# Point mutations in a minibinder against a phosphocholine cytidylyltransferase family protein

The target is a phosphocholine cytidylyltransferase family protein from Bacillota.

Target sequence: MSKIDNAIIMAAGFGTRMRPLTYETPKPLIPVHGQPMIESVIAGLHQNNIEDITVVVGYLGEQFNYLPTKYPGIKLISNPYYDRYNNISSLYVARNELKNTVILDGDQLIMNPQILRREFKNSGYAGTKINGWSDEWIMHIDEQNKIVSCDRDGNDHGWRLYSLSKWTAEDSKKLKVYLTQDFENNERHDIYWDDIAMFEHFDDFSLEMMPINADDIVEIDSIDQLKKVNSLK

Starting minibinder sequence: MTKKERQAKALIARLDVIMDLAETANLDELAELQAEHDEIVAIAARQGNDKRVKNPIAIARNFLREQTAERRRKQ

Modelled complex:
């Protein structure tokens, strides 16, 4: 049994689907019910006594500068590659923060903070069982919830991946080695950091699917979805 | 509205169309959209690089790069 030491929040992306709002505001800072989405993530981490938090910024990164003042214990790391490379570069620049670590996107709402509990058994990803076709990354599991494969182009059965993962210190060491190899030595700049353990080096990890309820995380990927969520109480 | 504001809005509208079309474009169509993006960058420069177009240009550039990479992966 491992215990989370820290969190890495990914916040460097452009948020293209939320334009025109994202022309002036980074997506994690778009308010939902008056609160920036990333502050929902921070609140969930704080409710679980996770206070060592690194936020990886890029696009409009200066707008995040208020966070360390409002939440002492937050650190910002700038990703200078945010406009050239895929998000492997975001975990690469934060790689020295990898310990017993929870990694998650800053542009989502954490509705159930219990999913961020510190105690965990194996490294892995949050998922929910899909009902019908999904275009998301779809995990396939054995009887012990071990991930045995993943479809990156969707499926009509399996478990959809959420941007919430927990990493043991041992697996974080492997992840850091493979980040350095793939990003620096092999110039793999066009992949997600999630590709490393899920595809590129899959046989060197034993990942768990950690079940959550579909309502535990709310993802907002359009202006219409934002309006709909804001209209709910 | 000033002439500079009107010019910036016109470029932003073209960038929005580029991104909408890119979602379902094949590689040949993406190359055409990239050429139109290049033209918009050139127009913006001749008009003085209005700060209002900087972020939309960057977002569209990145989206075209991502869509092109995705289409090549499926090839």
């Amino acid at each position: 049994m491992s215990k989370i030491d820290n969190a890495i929040i990914m916040a460097a992306g452009f948020g293209t689907r939320m334009r025109p709002l994202t022309y002036e505001t980074p997506k994690p800072l778009i308010p939902v019910h008056g609160q920036p989405m990333i502050e929902s993530v921070i609140a969930g981490l704080h409710q679980n006594n996770i206070e060592d938090i690194t936020v990886v910024v890029g696009y409009l990164g200066e707008q995040f500068n208020y966070l360390p003042t409002k939440y002492p214990g937050i650190k910002l790391i700038s990703n200078p590659y945010y406009d050239r490379y895929n998000n492997i570069s975001s975990l690469y620049v934060a790689r020295n923060e990898l310990k017993n670590t929870v990694i998650l996107d800053g542009d989502q709402l954490i509705m159930n903070p219990q999913i961020l509990r510190r105690e965990f058994k194996n490294s892995g990803y949050a998922g929910t069982k899909i009902n019908g076709w999904s275009d998301e990354w779809i995990m396939h599991i054995d009887e012990q919830n071990k991930i045995v494969s993943c479809d990156r182009d969707g499926n009509d059965h399996g478990w959809r991946l959420y941007s919430l993962s927990k990493w043991t210190a041992e697996d974080s060491k492997k992840l850091k080695v493979y980040l350095t190899q793939d990003f620096e030595n092999n110039e793999r700049h066009d992949i997600y950091w999630d590709d490393i353990a899920m595809f590129e080096h899959f046989d060197d990890f034993s990942l768990e699917m950690m079940p959550i309820n579909a309502d535990d995380i709310v993802e907002i990927d359009s202006i219409d979805q934002l309006k709909k969520v804001n209209s709910l109480k | 509205m000033t002439k500079k504001e009107r010019q910036a809005k016109a470029l932003i509208a073209r960038l929005d169309v580029i991104m909408d079309l890119a979602e379902t474009a094949n590689l040949d169509e993406l190359a055409e959209l990239q050429a139109e993006h290049d033209e918009i960058v050139a127009i913006a420069a001749r008009q003085g690089n209005d700060k209002r177009v900087k972020n939309p240009i960057a977002i569209a550039r990145n989206f075209l790069r991502e869509q092109t990479a995705e289409r090549r992966r499926k090839q």

Every statement about binding here, like every structure, comes from a computed prediction rather than a measurement.

## F to I at position 63

The starting design serves as the first reference. The first candidate changes F to I at position 63, in binder helix 3, where the aromatic ring rests against target T16. The result is a poorer predicted binder. I63 still touches T16, but binder I12 loses its contact with target Y23, which suggests that the branched side chain alters how the helices sit on the target.

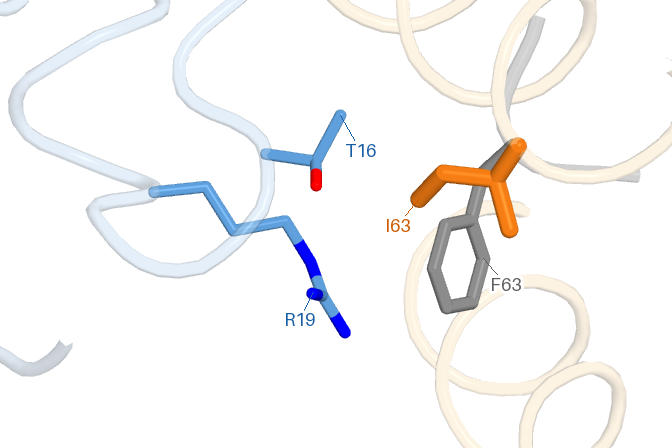
F to I at position 63 near target T16 and R19, with the old side chain in gray, the new one in orange and target residues in blue. Throughout, dashed lines are the polar contacts of just the one model drawn; some don't hold up in repeat predictions, and the text doesn't count them.

## I to V at position 12

In helix 1, I to V at position 12 shortens a side chain that lies against target Y23. This candidate is expected to bind about as well as the reference, and the mutation is not kept. V12 still reaches Y23, so the extra carbon of isoleucine appears to contribute little.

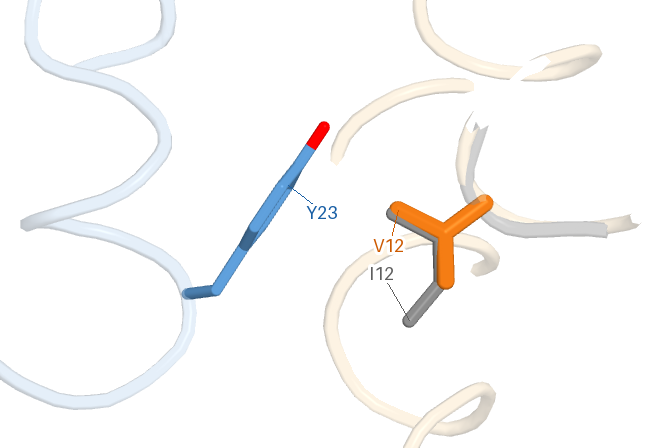
I to V at position 12 beside target Y23.

## D to E at position 16

The mutation D to E at position 16 lengthens a helix 1 residue that forms a salt bridge with target R19 and a hydrogen bond with target Y23. Predicted binding is essentially unchanged, and D16 stays. Glutamate makes both interactions and also leans on R19, so the site seems to accept a carboxylate at either length.

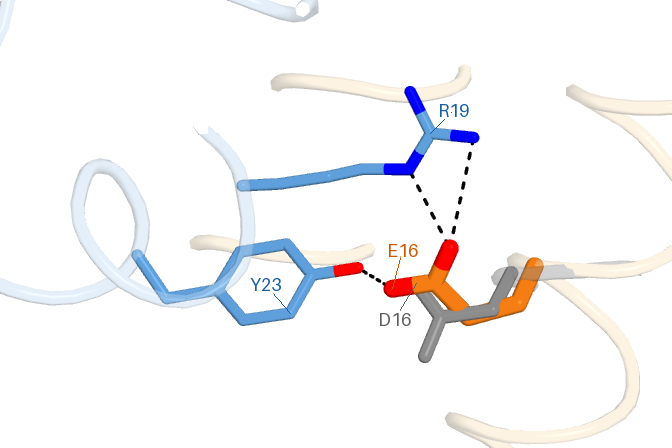
D to E at position 16 with target R19 and Y23.

## F to D at position 63

With F to D at position 63, a small acid replaces the ring that contacts target T16. This candidate is expected to be a stronger binder and becomes the reference. D63 keeps the T16 contact, while binder D16 gains a backbone hydrogen bond with target R19 and binder K74 gains a salt bridge with target D153. Since phenylalanine, isoleucine and aspartate all touch T16, the benefit may come from a small polar residue letting the binder settle better elsewhere.

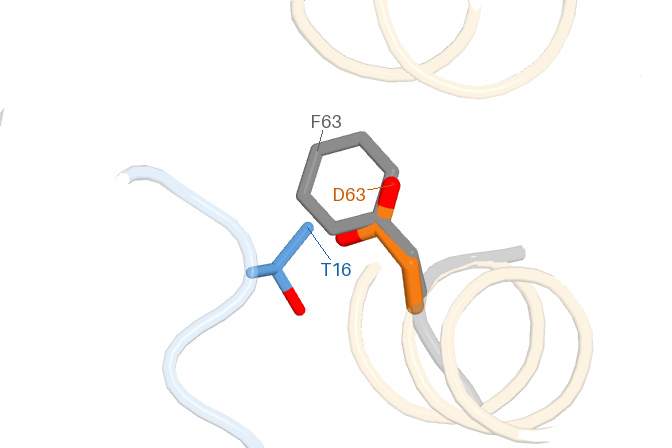
F to D at position 63 next to target T16.

## D to H at position 16

The next candidate carries D to H at position 16. In the reference, this aspartate holds target R19 through a salt bridge and a backbone hydrogen bond, and also hydrogen bonds to target Y23. A much poorer predicted binder results. H16 bonds to Y23 and packs against it, and binder I59 picks up a contact with target T22, but the links from position 16 to R19 disappear. As glutamate is tolerated here, negative charge is probably what matters.

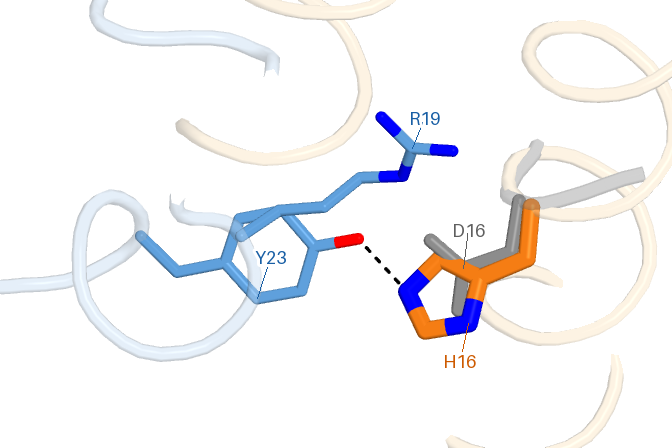
D to H at position 16 with target R19 and Y23.

## K to R at position 74

Near the end of helix 3, K to R at position 74 exchanges the basic group paired with target D153. The candidate is expected to be a weaker binder, so lysine is retained. R74 forms the same salt bridge, and the contacts do not explain the difference.

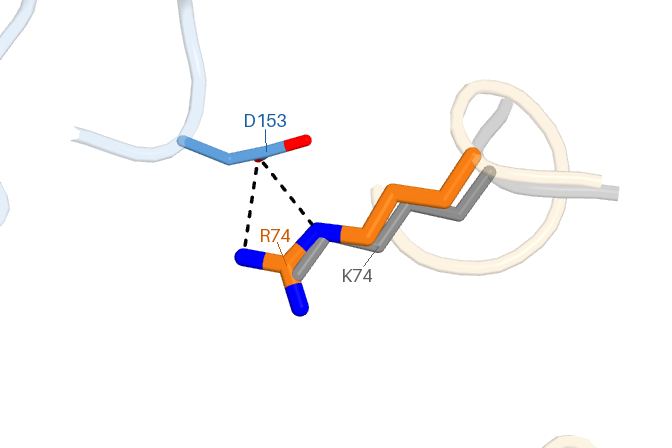
K to R at position 74 opposite target D153.

## R to A at position 65

The mutation R to A at position 65 truncates a helix 3 side chain that lies along target R84 and Y85 and hydrogen bonds to their backbone. Compared with the reference, this is a far poorer predicted binder. A65 makes no lasting contact with the target, presumably because a methyl group has neither the reach nor the hydrogen bond donors to engage that loop.

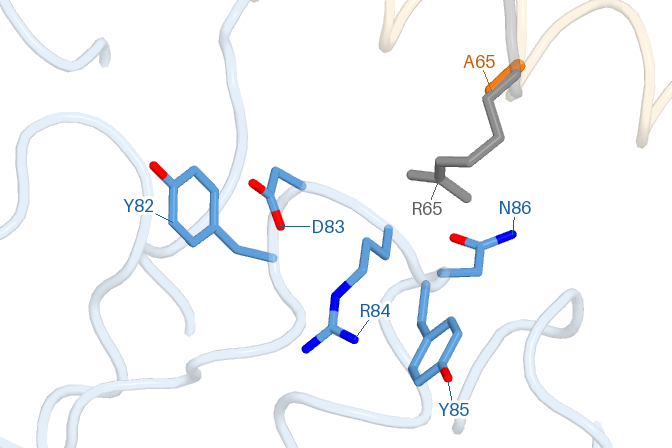
R to A at position 65 beside the target loop from Y82 to N86.

## P to I at position 56

Binder P56, in helix 3, sits against target Y23. Changing P to I at position 56 gives a candidate expected to be a much weaker binder. I56 still touches Y23, and a salt bridge appears between binder R52 and target E24. However, the adjacent binder N55 loses its hydrogen bond to the Y23 backbone and its packing against target Y23 and Y59. The compact, rigid proline may serve to hold its neighbour in place.

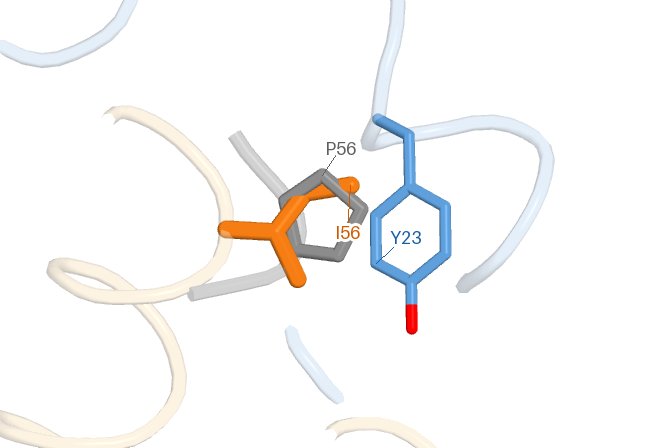
P to I at position 56 against target Y23.

## N to L at position 55

The mutation N to L at position 55 puts a hydrocarbon of similar size in place of the helix 3 amide that bonds to the backbone of target Y23 and contacts target Y23 and Y59. This candidate is a much poorer predicted binder. Its placement on the target is too uncertain for new contacts to be described. Leucine's side chain cannot form the hydrogen bond, which is a plausible cause.

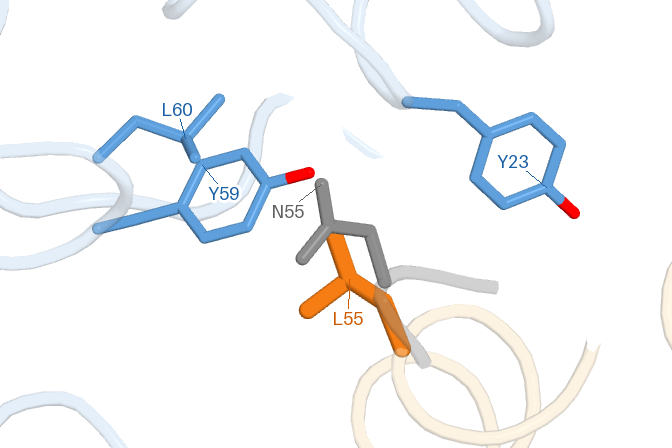
N to L at position 55 near target Y23, Y59 and L60.

## N to Y at position 55

With N to Y at position 55, a large ring bearing a hydroxyl replaces the same amide against target Y23 and Y59. The candidate is expected to be a far weaker binder than the reference. Y55 lies against target Y59 and L60 but no longer engages Y23, and binder R73 stops packing against target R152. The new packing apparently cannot make up for the lost hydrogen bond.

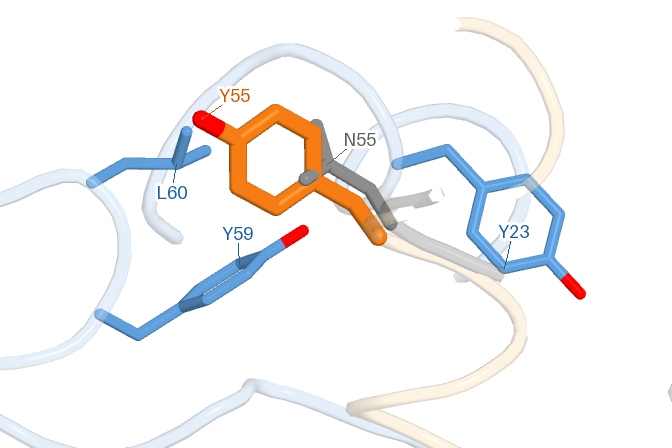
N to Y at position 55 near target Y23, Y59 and L60.

## A to V at position 69

Further along helix 3, A to V at position 69 enlarges a residue that only grazes target D190. The change yields a better predicted binder, and the reference now carries both D63 and V69. Valine makes firm contact with D190. Although that residue is charged, the added methyl groups probably help by filling space beside it that alanine leaves empty.

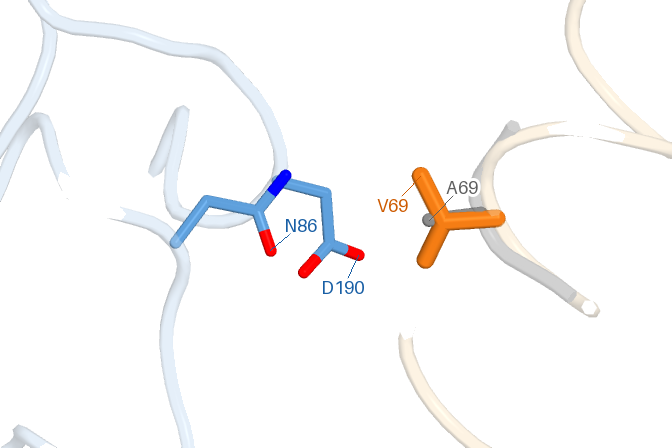
A to V at position 69 with target N86 and D190.

## N to T at position 55

The mutation N to T at position 55 introduces a shorter polar side chain where asparagine bonds to the backbone of target Y23 and touches target Y23 and Y59. Against the updated reference, it makes a much poorer predicted binder. T55 preserves contact with both tyrosines but lacks the hydrogen bond. Taken with leucine and tyrosine, this points to a precisely placed amide as the requirement, with packing or polarity alone insufficient.

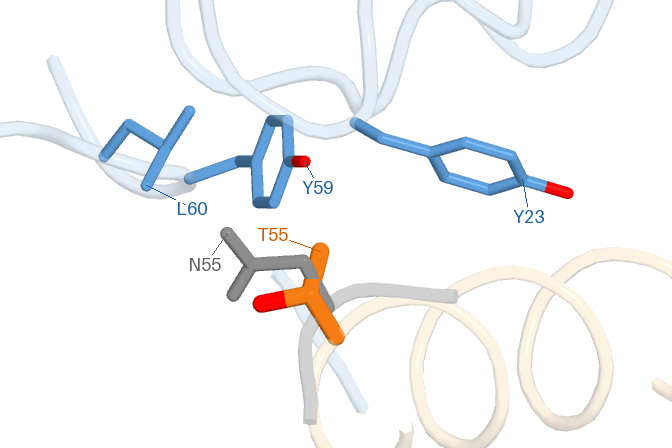
N to T at position 55 near target Y23, Y59 and L60.

## N to H at position 62

In helix 3, N to H at position 62 places an imidazole where the amide meets target F14. The candidate is expected to be a weaker binder. H62 maintains the F14 contact, but binder R65 loses its hydrogen bond and packing with target Y85, along with a hydrogen bond to target N86 that is present in the reference. The larger ring may displace the arginine, one helical turn away.

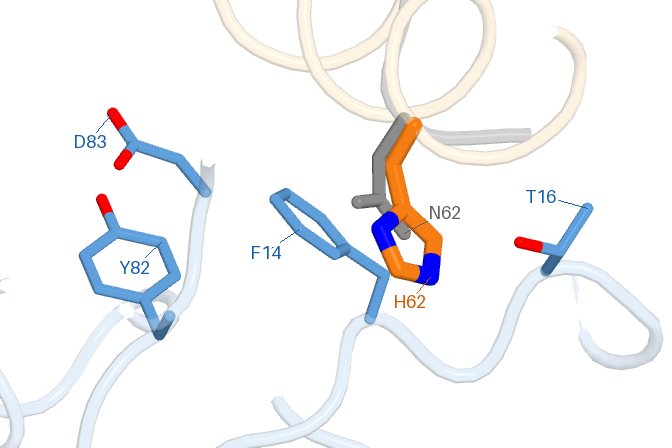
N to H at position 62 among target F14, T16, Y82 and D83.

## R to L at position 73

Binder R73, in helix 3, forms a salt bridge with target D153 while lying against the similarly charged target R152. Changing R to L at position 73 produces a far poorer predicted binder. L73 has no persistent contact with the target, and binder E70 no longer sits close to D153. Two potential repulsions are thus relieved, but the lost salt bridge and packing seem to matter more.

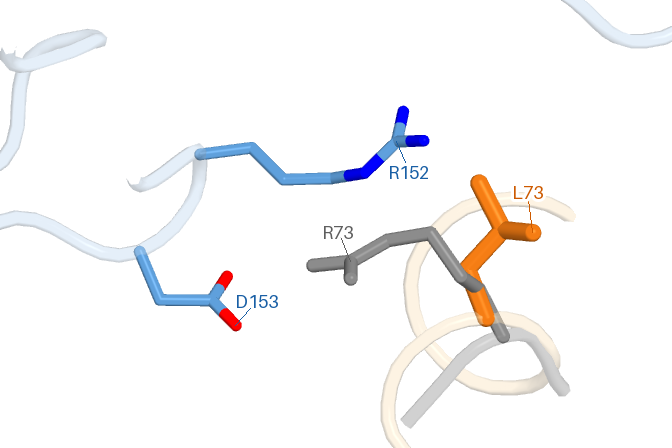
R to L at position 73 facing target R152 and D153.

## R to M at position 65

The mutation R to M at position 65 substitutes a long, uncharged side chain. In the current reference, the arginine lies along target R84 and Y85, bonds to their backbone and to target N86, and forms a salt bridge with target D190. This candidate is expected to be a much weaker binder and is set aside. M65 retains only the packing against R84. Together with the alanine result, this suggests that the site needs the guanidinium group and that length alone is insufficient.

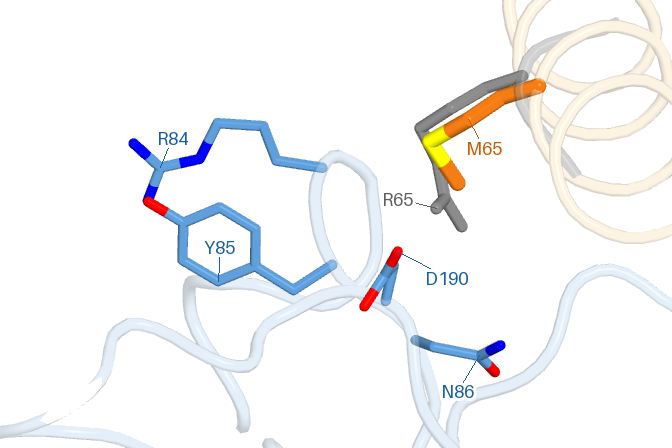
R to M at position 65 with target R84, Y85, N86 and D190.

## The design with F to D at position 63 and A to V at position 69

The best design carries these two mutations. It is a far better predicted binder than the starting design, and its interface is modelled with confidence.

Final sequence: MTKKERQAKALIARLDVIMDLAETANLDELAELQAEHDEIVAIAARQGNDKRVKNPIAIARNDLREQTVERRRKQ

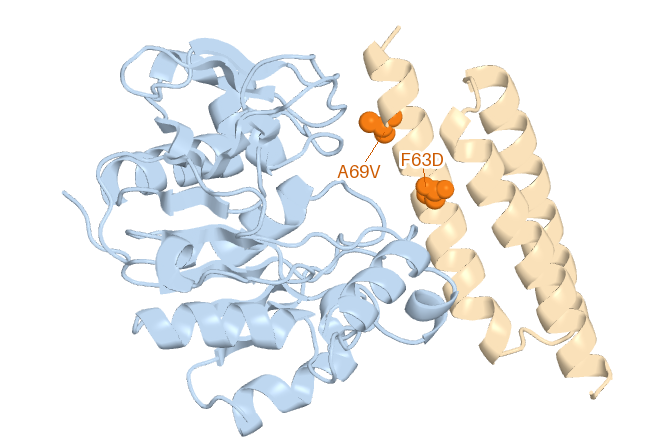
The whole final complex, with the target in pale blue, the binder in pale orange and the mutated side chains D63 and V69 as orange spheres.

## What the predictions favor against this target

The predictions favor specific polar contacts around a patch of packing. Binder I12, M19, P56 and I59 gather on target Y23, with valine tolerated at position 12 and positions 19 and 59 untested. Beside them, the preferred residues are an acid at position 16 for target R19 and asparagine at position 55 for the Y23 backbone, apparently supported by proline at position 56.

Along the rest of helix 3, the models favor arginine at position 65 for the target's R84 to N86 loop and D190, and arginine at position 73 with lysine at position 74 for target D153. They prefer aspartate to either hydrophobic residue tried at position 63, and valine to alanine at position 69.

The main changes to avoid are those that remove the charge at positions 16, 65 or 73, or the amide at position 55, even when packing survives. Bulkier residues at positions 56 and 62 are also disfavored in the cases tried, where each keeps its own contact while a neighbour loses hydrogen bonding to the target.